# Redesigning an antibody Fv against a Chryseobacterium DUF6876 domain-containing protein

Target sequence: MNSNNRTSANDLYNVYLVPEELHGYKDGYEFTEGVYDITTYENCLWLFDLILDQKTDADPETQIWCLKRMKQDFFMLTCKNKEGRKCAEIKNVEACFYFDDLTIIKKGKLFCLPIEENIY

Starting Fv, numbered sequentially along each chain: VH: QVQLVESGGGVVQPGRSLRLSCAASGFILTAFDMHWVRQAPGKGLEWVAVMTANDGSTDYVDSVKGRFTISRDNSKNTLYLQMNRLRAEDTAVYYCARTASLGLNEHIRLILMRRAVWGQGTTVTVSS VL: DIQMTQSPSSLSASVGDRVTITCRASQGINKFLGWYQQKPGKAPKRLIYAADRLESGVPSRFSGSGSGTEFTLTISSVQPEDFVTYYCLQVYSTRLTFGGGTKVEIK

All structures here are models, and every statement about binding is a prediction drawn from a computed interface score, not a measurement.

## Round 1

VH I108R, in CDR-H3, is predicted to destabilize the complex severely. The isoleucine packs against target D11, L12 and F99, whereas the arginine variant cannot be placed on the target with confidence. Despite the nearby aspartate, this site probably needs a compact hydrophobe more than a long, charged side chain. The starting design remains the template.

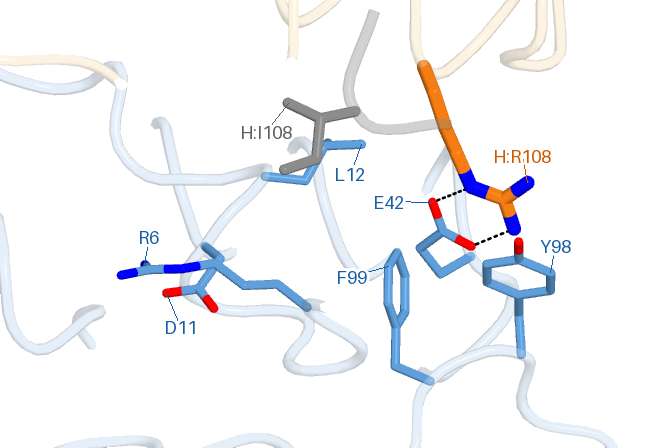
VH I108R, with the old side chain in gray, the new one in orange and target residues, including D11, L12 and F99, in blue. Only one of the repeated predictions is pictured each time, with dashes for its possible hydrogen bonds; the text goes by what most predictions agree on, which may be fewer bonds.

## Round 2

With VH F32W and VL R53A together, computed binding drops sharply, and neither is kept. In CDR-H1, tryptophan rests on target V15 as phenylalanine does. In CDR-L2, the arginine lies against target Y41 and hydrogen-bonds to its backbone, while alanine makes no lasting contact. That loss is the visible suspect, though the bulkier tryptophan may share the blame.

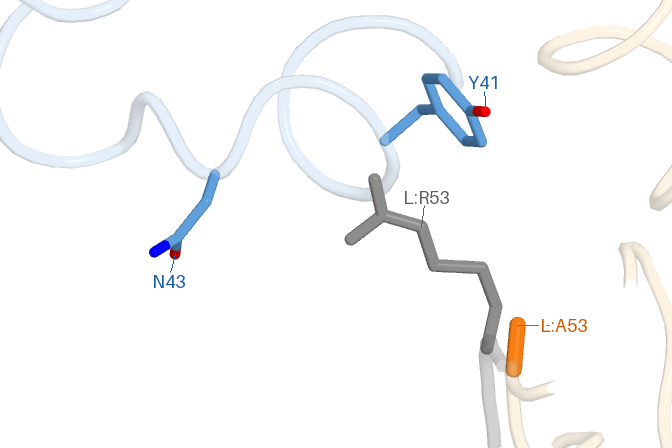
VL R53A beside target Y41 and N43.

## Round 3

Pairing VH I111V with VH R115F gives a design that ranks far worse, so the template stands. Both sit in CDR-H3: I111 nestles among target D37, I38, Y41 and F99, and R115 lies against Y16 while forming salt bridges to E20, E33 and D37. The variant has no reliable binding geometry. Valine shortens a hydrophobic contact and phenylalanine removes a complementary charge, but their costs cannot be separated here.

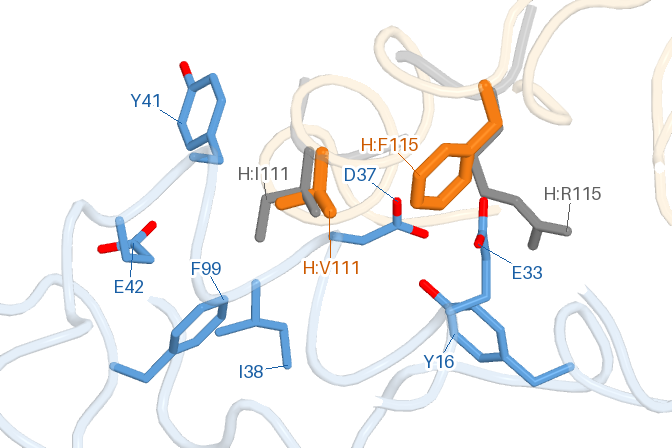
VH R115F and I111V laid onto the earlier design's pose, with target residues including Y16, E33, D37, I38, Y41 and F99.

## Round 4

VH I111Y plus the framework change VL Y49F is predicted to bind much more weakly, and both are dropped. VL Y49 only grazes target T40 and Y41, and again the variant's placement is uncertain. Fitting a tyrosine into the space that holds VH I111 seems a larger disturbance than removing a peripheral hydroxyl, although neither is tested alone.

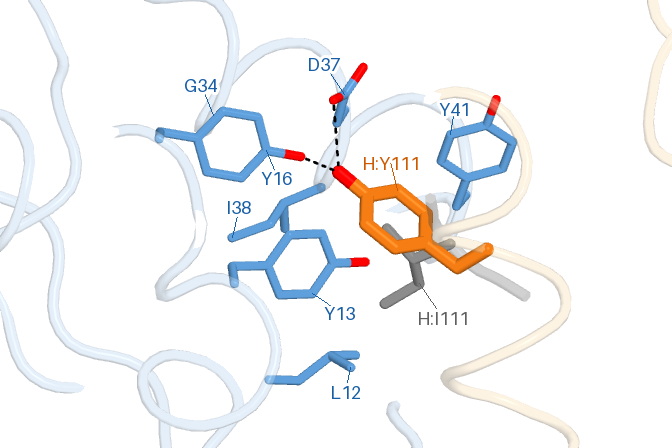
VH I111Y among target residues including Y16, D37, I38 and Y41.

## Round 5

VH A31P is predicted to stabilize the complex and becomes the new template. The CDR-H1 alanine merely brushes target N14, V15 and L17, while proline packs properly against V15 and L17. Its ring offers more nonpolar surface to these aliphatic side chains, and its restricted backbone may also steady the loop.

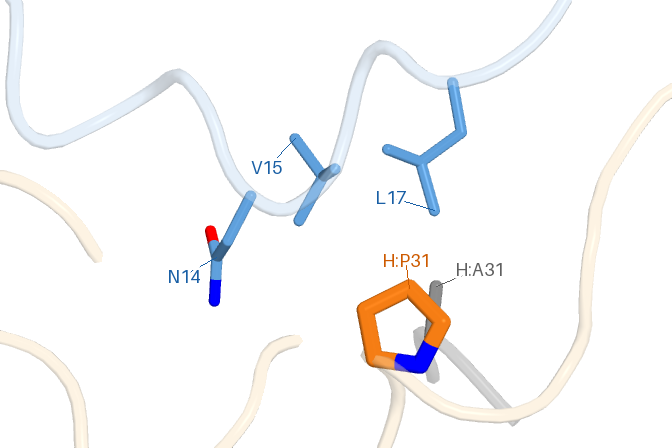
VH A31P next to target N14, V15 and L17.

## Round 6

VL R53Y leaves computed binding about level, so the template keeps its arginine. Tyrosine reproduces both the packing on target Y41 and the hydrogen bond to its backbone. A positive charge is apparently unnecessary here, provided the side chain still reaches Y41.

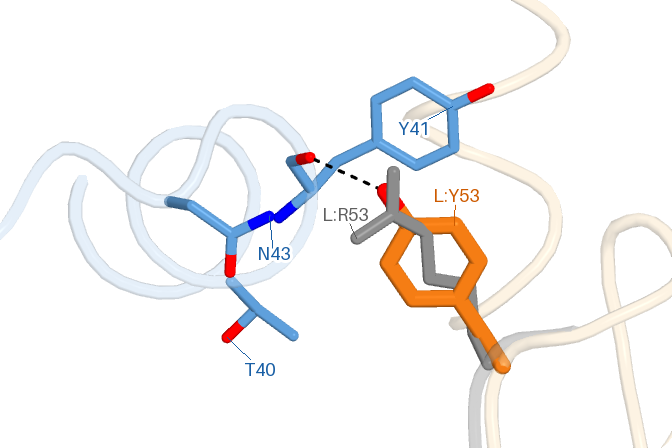
VL R53Y with target T40, Y41 and N43.

## Round 7

The combination of VH G26H and VH L110D is far inferior by the score and is discarded. Histidine in CDR-H1 stays at the fringe, skimming target V18 and E20 much as glycine does. In CDR-H3, aspartate keeps the leucine's contact with target Y41 and even adds a hydrogen bond to it. The contacts therefore do not explain the drop. One possibility is that a carboxylate is costly to desolvate and unwelcome on this acidic face.

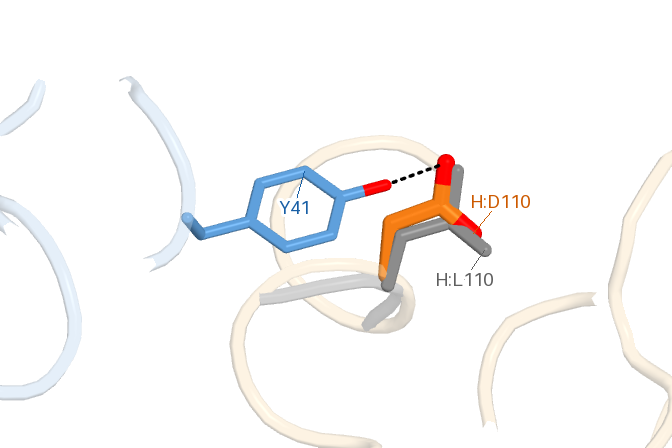
VH L110D against target Y41.

## Round 8

VH L104F ranks about the same as the template and is not adopted. In the current model this CDR-H3 leucine hardly reaches target N14, whereas phenylalanine settles against L12 and V15. The added packing brings no clear predicted gain, which suggests a tolerant position at the rim.

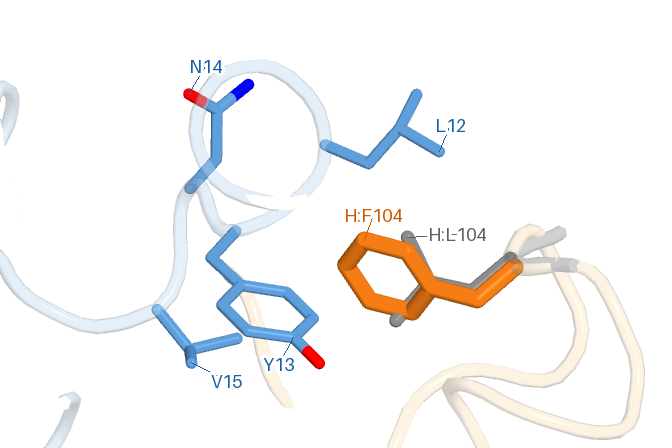
VH L104F near target L12, Y13, N14 and V15.

## Round 9

Computed binding falls steeply with VH R115W, and the template is unchanged. Here the arginine hydrogen-bonds to the backbone of target V15, packs against Y16 and D37, and pairs with E20. With tryptophan, no dependable pose emerges. A rigid, neutral ring presumably cannot replace a flexible cation among these carboxylates, and the phenylalanine in round 3 may have had the same problem.

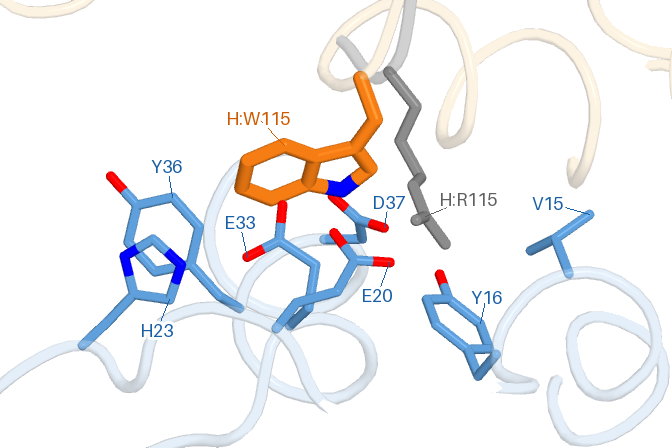
VH R115W laid onto the earlier design's pose, with target residues including V15, Y16, E20, E33 and D37.

## Round 10

Combining VH G26S with VH L104F makes no real difference to the ranking, and neither is carried forward. Serine, like glycine, only skirts target V18, P19 and E20. Phenylalanine again lies on target V15, and framework VH V2 picks up a contact with E20. Since L104F alone is also neutral, the serine seems to matter little.

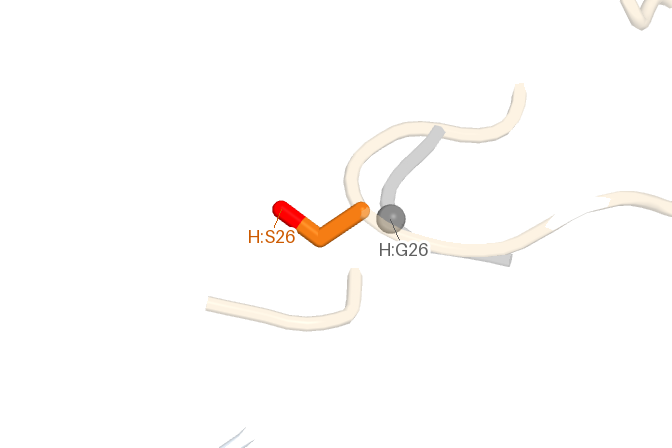
VH G26S, with no target residue close enough to be drawn.

## Round 11

VH L110N is predicted to bind more weakly, so leucine stays. Asparagine still touches target Y41, but elsewhere VH P31 loses its contact with L17. Together with the aspartate in round 7, this suggests that reaching Y41 is not enough: the aromatic ring seems to prefer a nonpolar partner at this position.

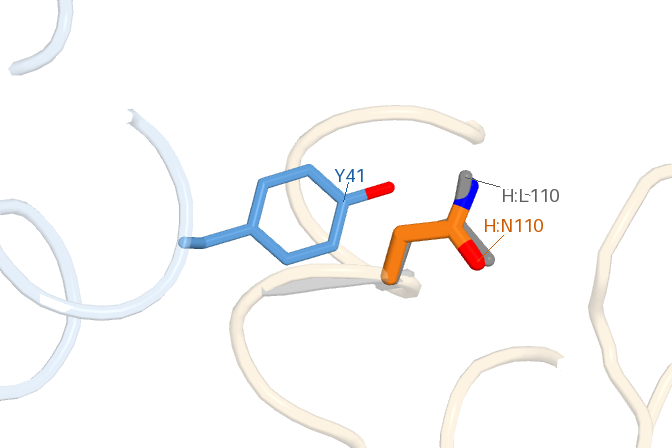
VH L110N beside target Y41.

## Round 12

VL R53H is on a par with the template by the score and is set aside. Histidine packs on target Y41 but lacks the arginine's hydrogen bond to the backbone. That bond thus looks dispensable. What arginine, tyrosine and histidine share, and alanine lacks, is packing against Y41.

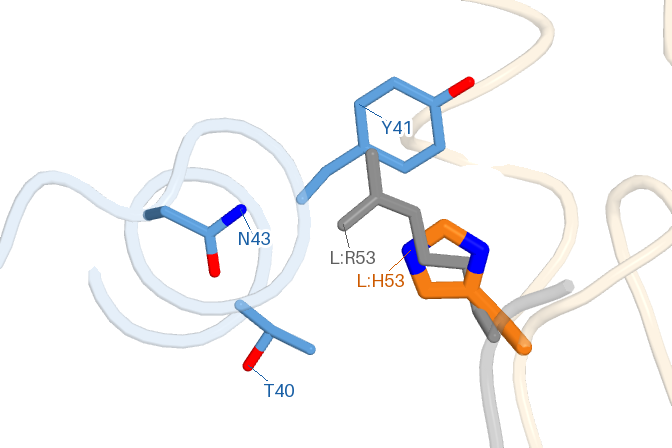
VL R53H with target T40, Y41 and N43.

## Round 13

Computed binding goes up with VH F32Y and VL Y92L, and the pair enters the template. VH Y32 retains the packing on target V15, and its hydroxyl allows a new hydrogen bond to that residue's backbone. VL position 92, in CDR-L3, has no persistent target contact before or after. Elsewhere, VH P31 gains packing on target N14 and VH R115 a salt bridge to E33. The new hydrogen bond is an attractive explanation, but an indirect contribution from the leucine cannot be excluded.

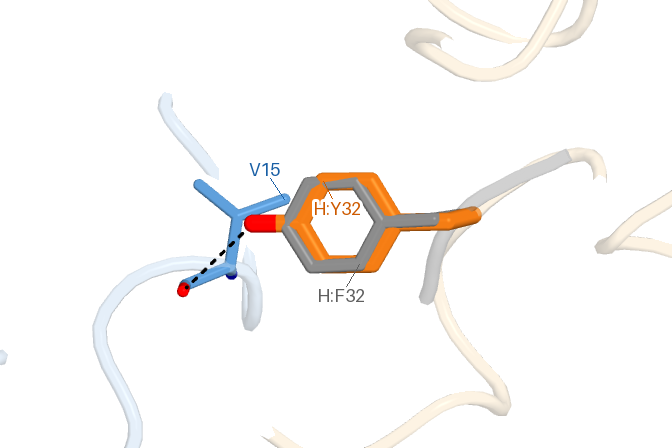
VH F32Y against target V15.

## Round 14

VH D33N together with VL R53Y ranks better, and both are carried into the template. VH position 33, in CDR-H1, does not steadily touch the target as either residue, and VL Y53 preserves the arginine's interactions with target Y41.

The differences appear elsewhere. VH N54 in CDR-H2 now hydrogen-bonds to target Y13, VH L102 packs on that same tyrosine, and VH R115 packs on V15. Meanwhile VH P31 lets go of target N14, and VH L112 of L12 and V15. Because R53Y alone is neutral in round 6, removing the aspartate's charge may be what helps, perhaps by letting the loops resettle. That comparison uses an earlier template, however, so the gain belongs to the pair.

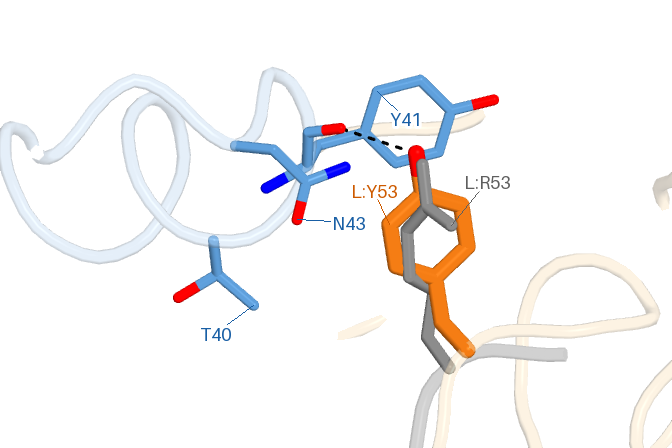
VL R53Y alongside target T40, Y41 and N43.

## Round 15

VH R115L is predicted to destabilize the complex badly and is rejected. The template's arginine packs on target V15, Y16 and D37 and bridges to E20, E33 and D37, while the leucine variant finds no convincing pose. An aliphatic side chain fares as poorly as the aromatic ones, pointing to the lost charge and polar contacts more than to ring bulk.

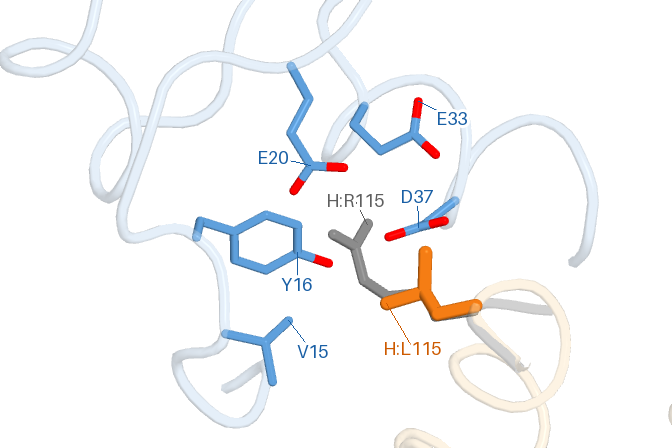
VH R115L laid onto the earlier design's pose, with target V15, Y16, E20, E33 and D37.

## Round 16

With VH F27T, computed binding holds roughly steady, and the template is retained. The CDR-H1 phenylalanine only glances off target V18, whereas threonine packs on E20 and hydrogen-bonds to it. VH V2 also gains contact with E20, and VH Y32 hydrogen-bonds to both E20 and the V15 backbone. Against that, VH N54 and L102 release target Y13, and VH R115 stops packing on V15. The gains and losses plausibly cancel.

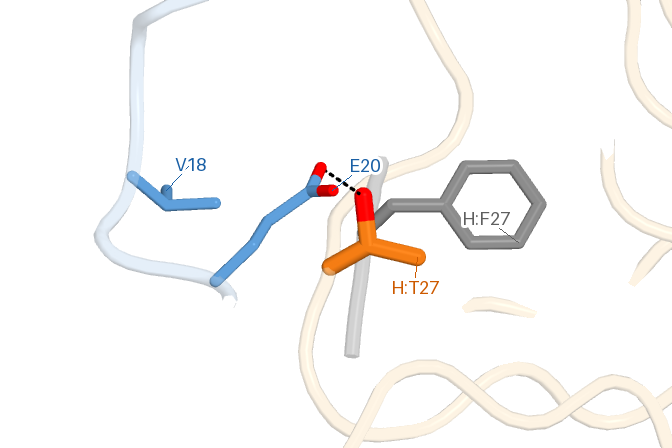
VH F27T near target V18 and E20.

## The resulting design

The best design is the template from round 14, carrying VH A31P, F32Y and D33N with VL R53Y and Y92L. It ranks far better than the start, and its interface is modelled with confidence.

Final sequence: VH: QVQLVESGGGVVQPGRSLRLSCAASGFILTPYNMHWVRQAPGKGLEWVAVMTANDGSTDYVDSVKGRFTISRDNSKNTLYLQMNRLRAEDTAVYYCARTASLGLNEHIRLILMRRAVWGQGTTVTVSS VL: DIQMTQSPSSLSASVGDRVTITCRASQGINKFLGWYQQKPGKAPKRLIYAADYLESGVPSRFSGSGSGTEFTLTISSVQPEDFVTYYCLQVLSTRLTFGGGTKVEIK

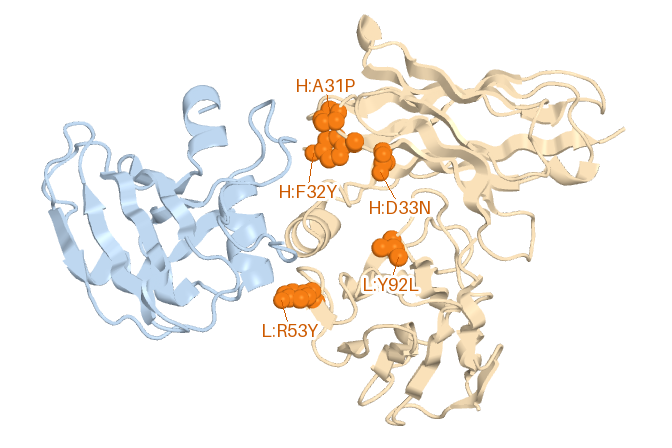
The whole final complex, with the target in pale blue, the binder in pale orange and the side chains that differ from the start as orange spheres.

## What this target wants from a binder

The predictions favor a CDR-H3 that combines positive charge with aliphatic packing. VH R115 should stay an arginine facing target E20, E33 and D37. VH R114, never varied, also pairs with E33 and D37. VH I108 against target L12 and F99, L110 against Y41, and I111 against D37, Y41 and F99 supply the hydrophobic contacts, although I111 is only varied in pairs. The untested VH H107 packs on target Y41, Y98 and F99 and hydrogen-bonds to E42.

For the target loop from Y13 to V18, the models favor close nonpolar packing from VH I28, P31 and Y32, with VH N54 and L102 meeting Y13. The Y32 hydrogen bond to V15 comes and goes, and is absent from the final model. VL position 53 appears to need a side chain large enough to lie on target Y41, and arginine, tyrosine and histidine all serve.

The predictions argue against hydrophobic replacements for VH R115, arginine at VH 108, polar residues at VH 110 and, less certainly, resizing VH I111 or trimming VL 53 to alanine. Extra contacts at the rim, as from VH F104 or T27, bring no clear computed benefit.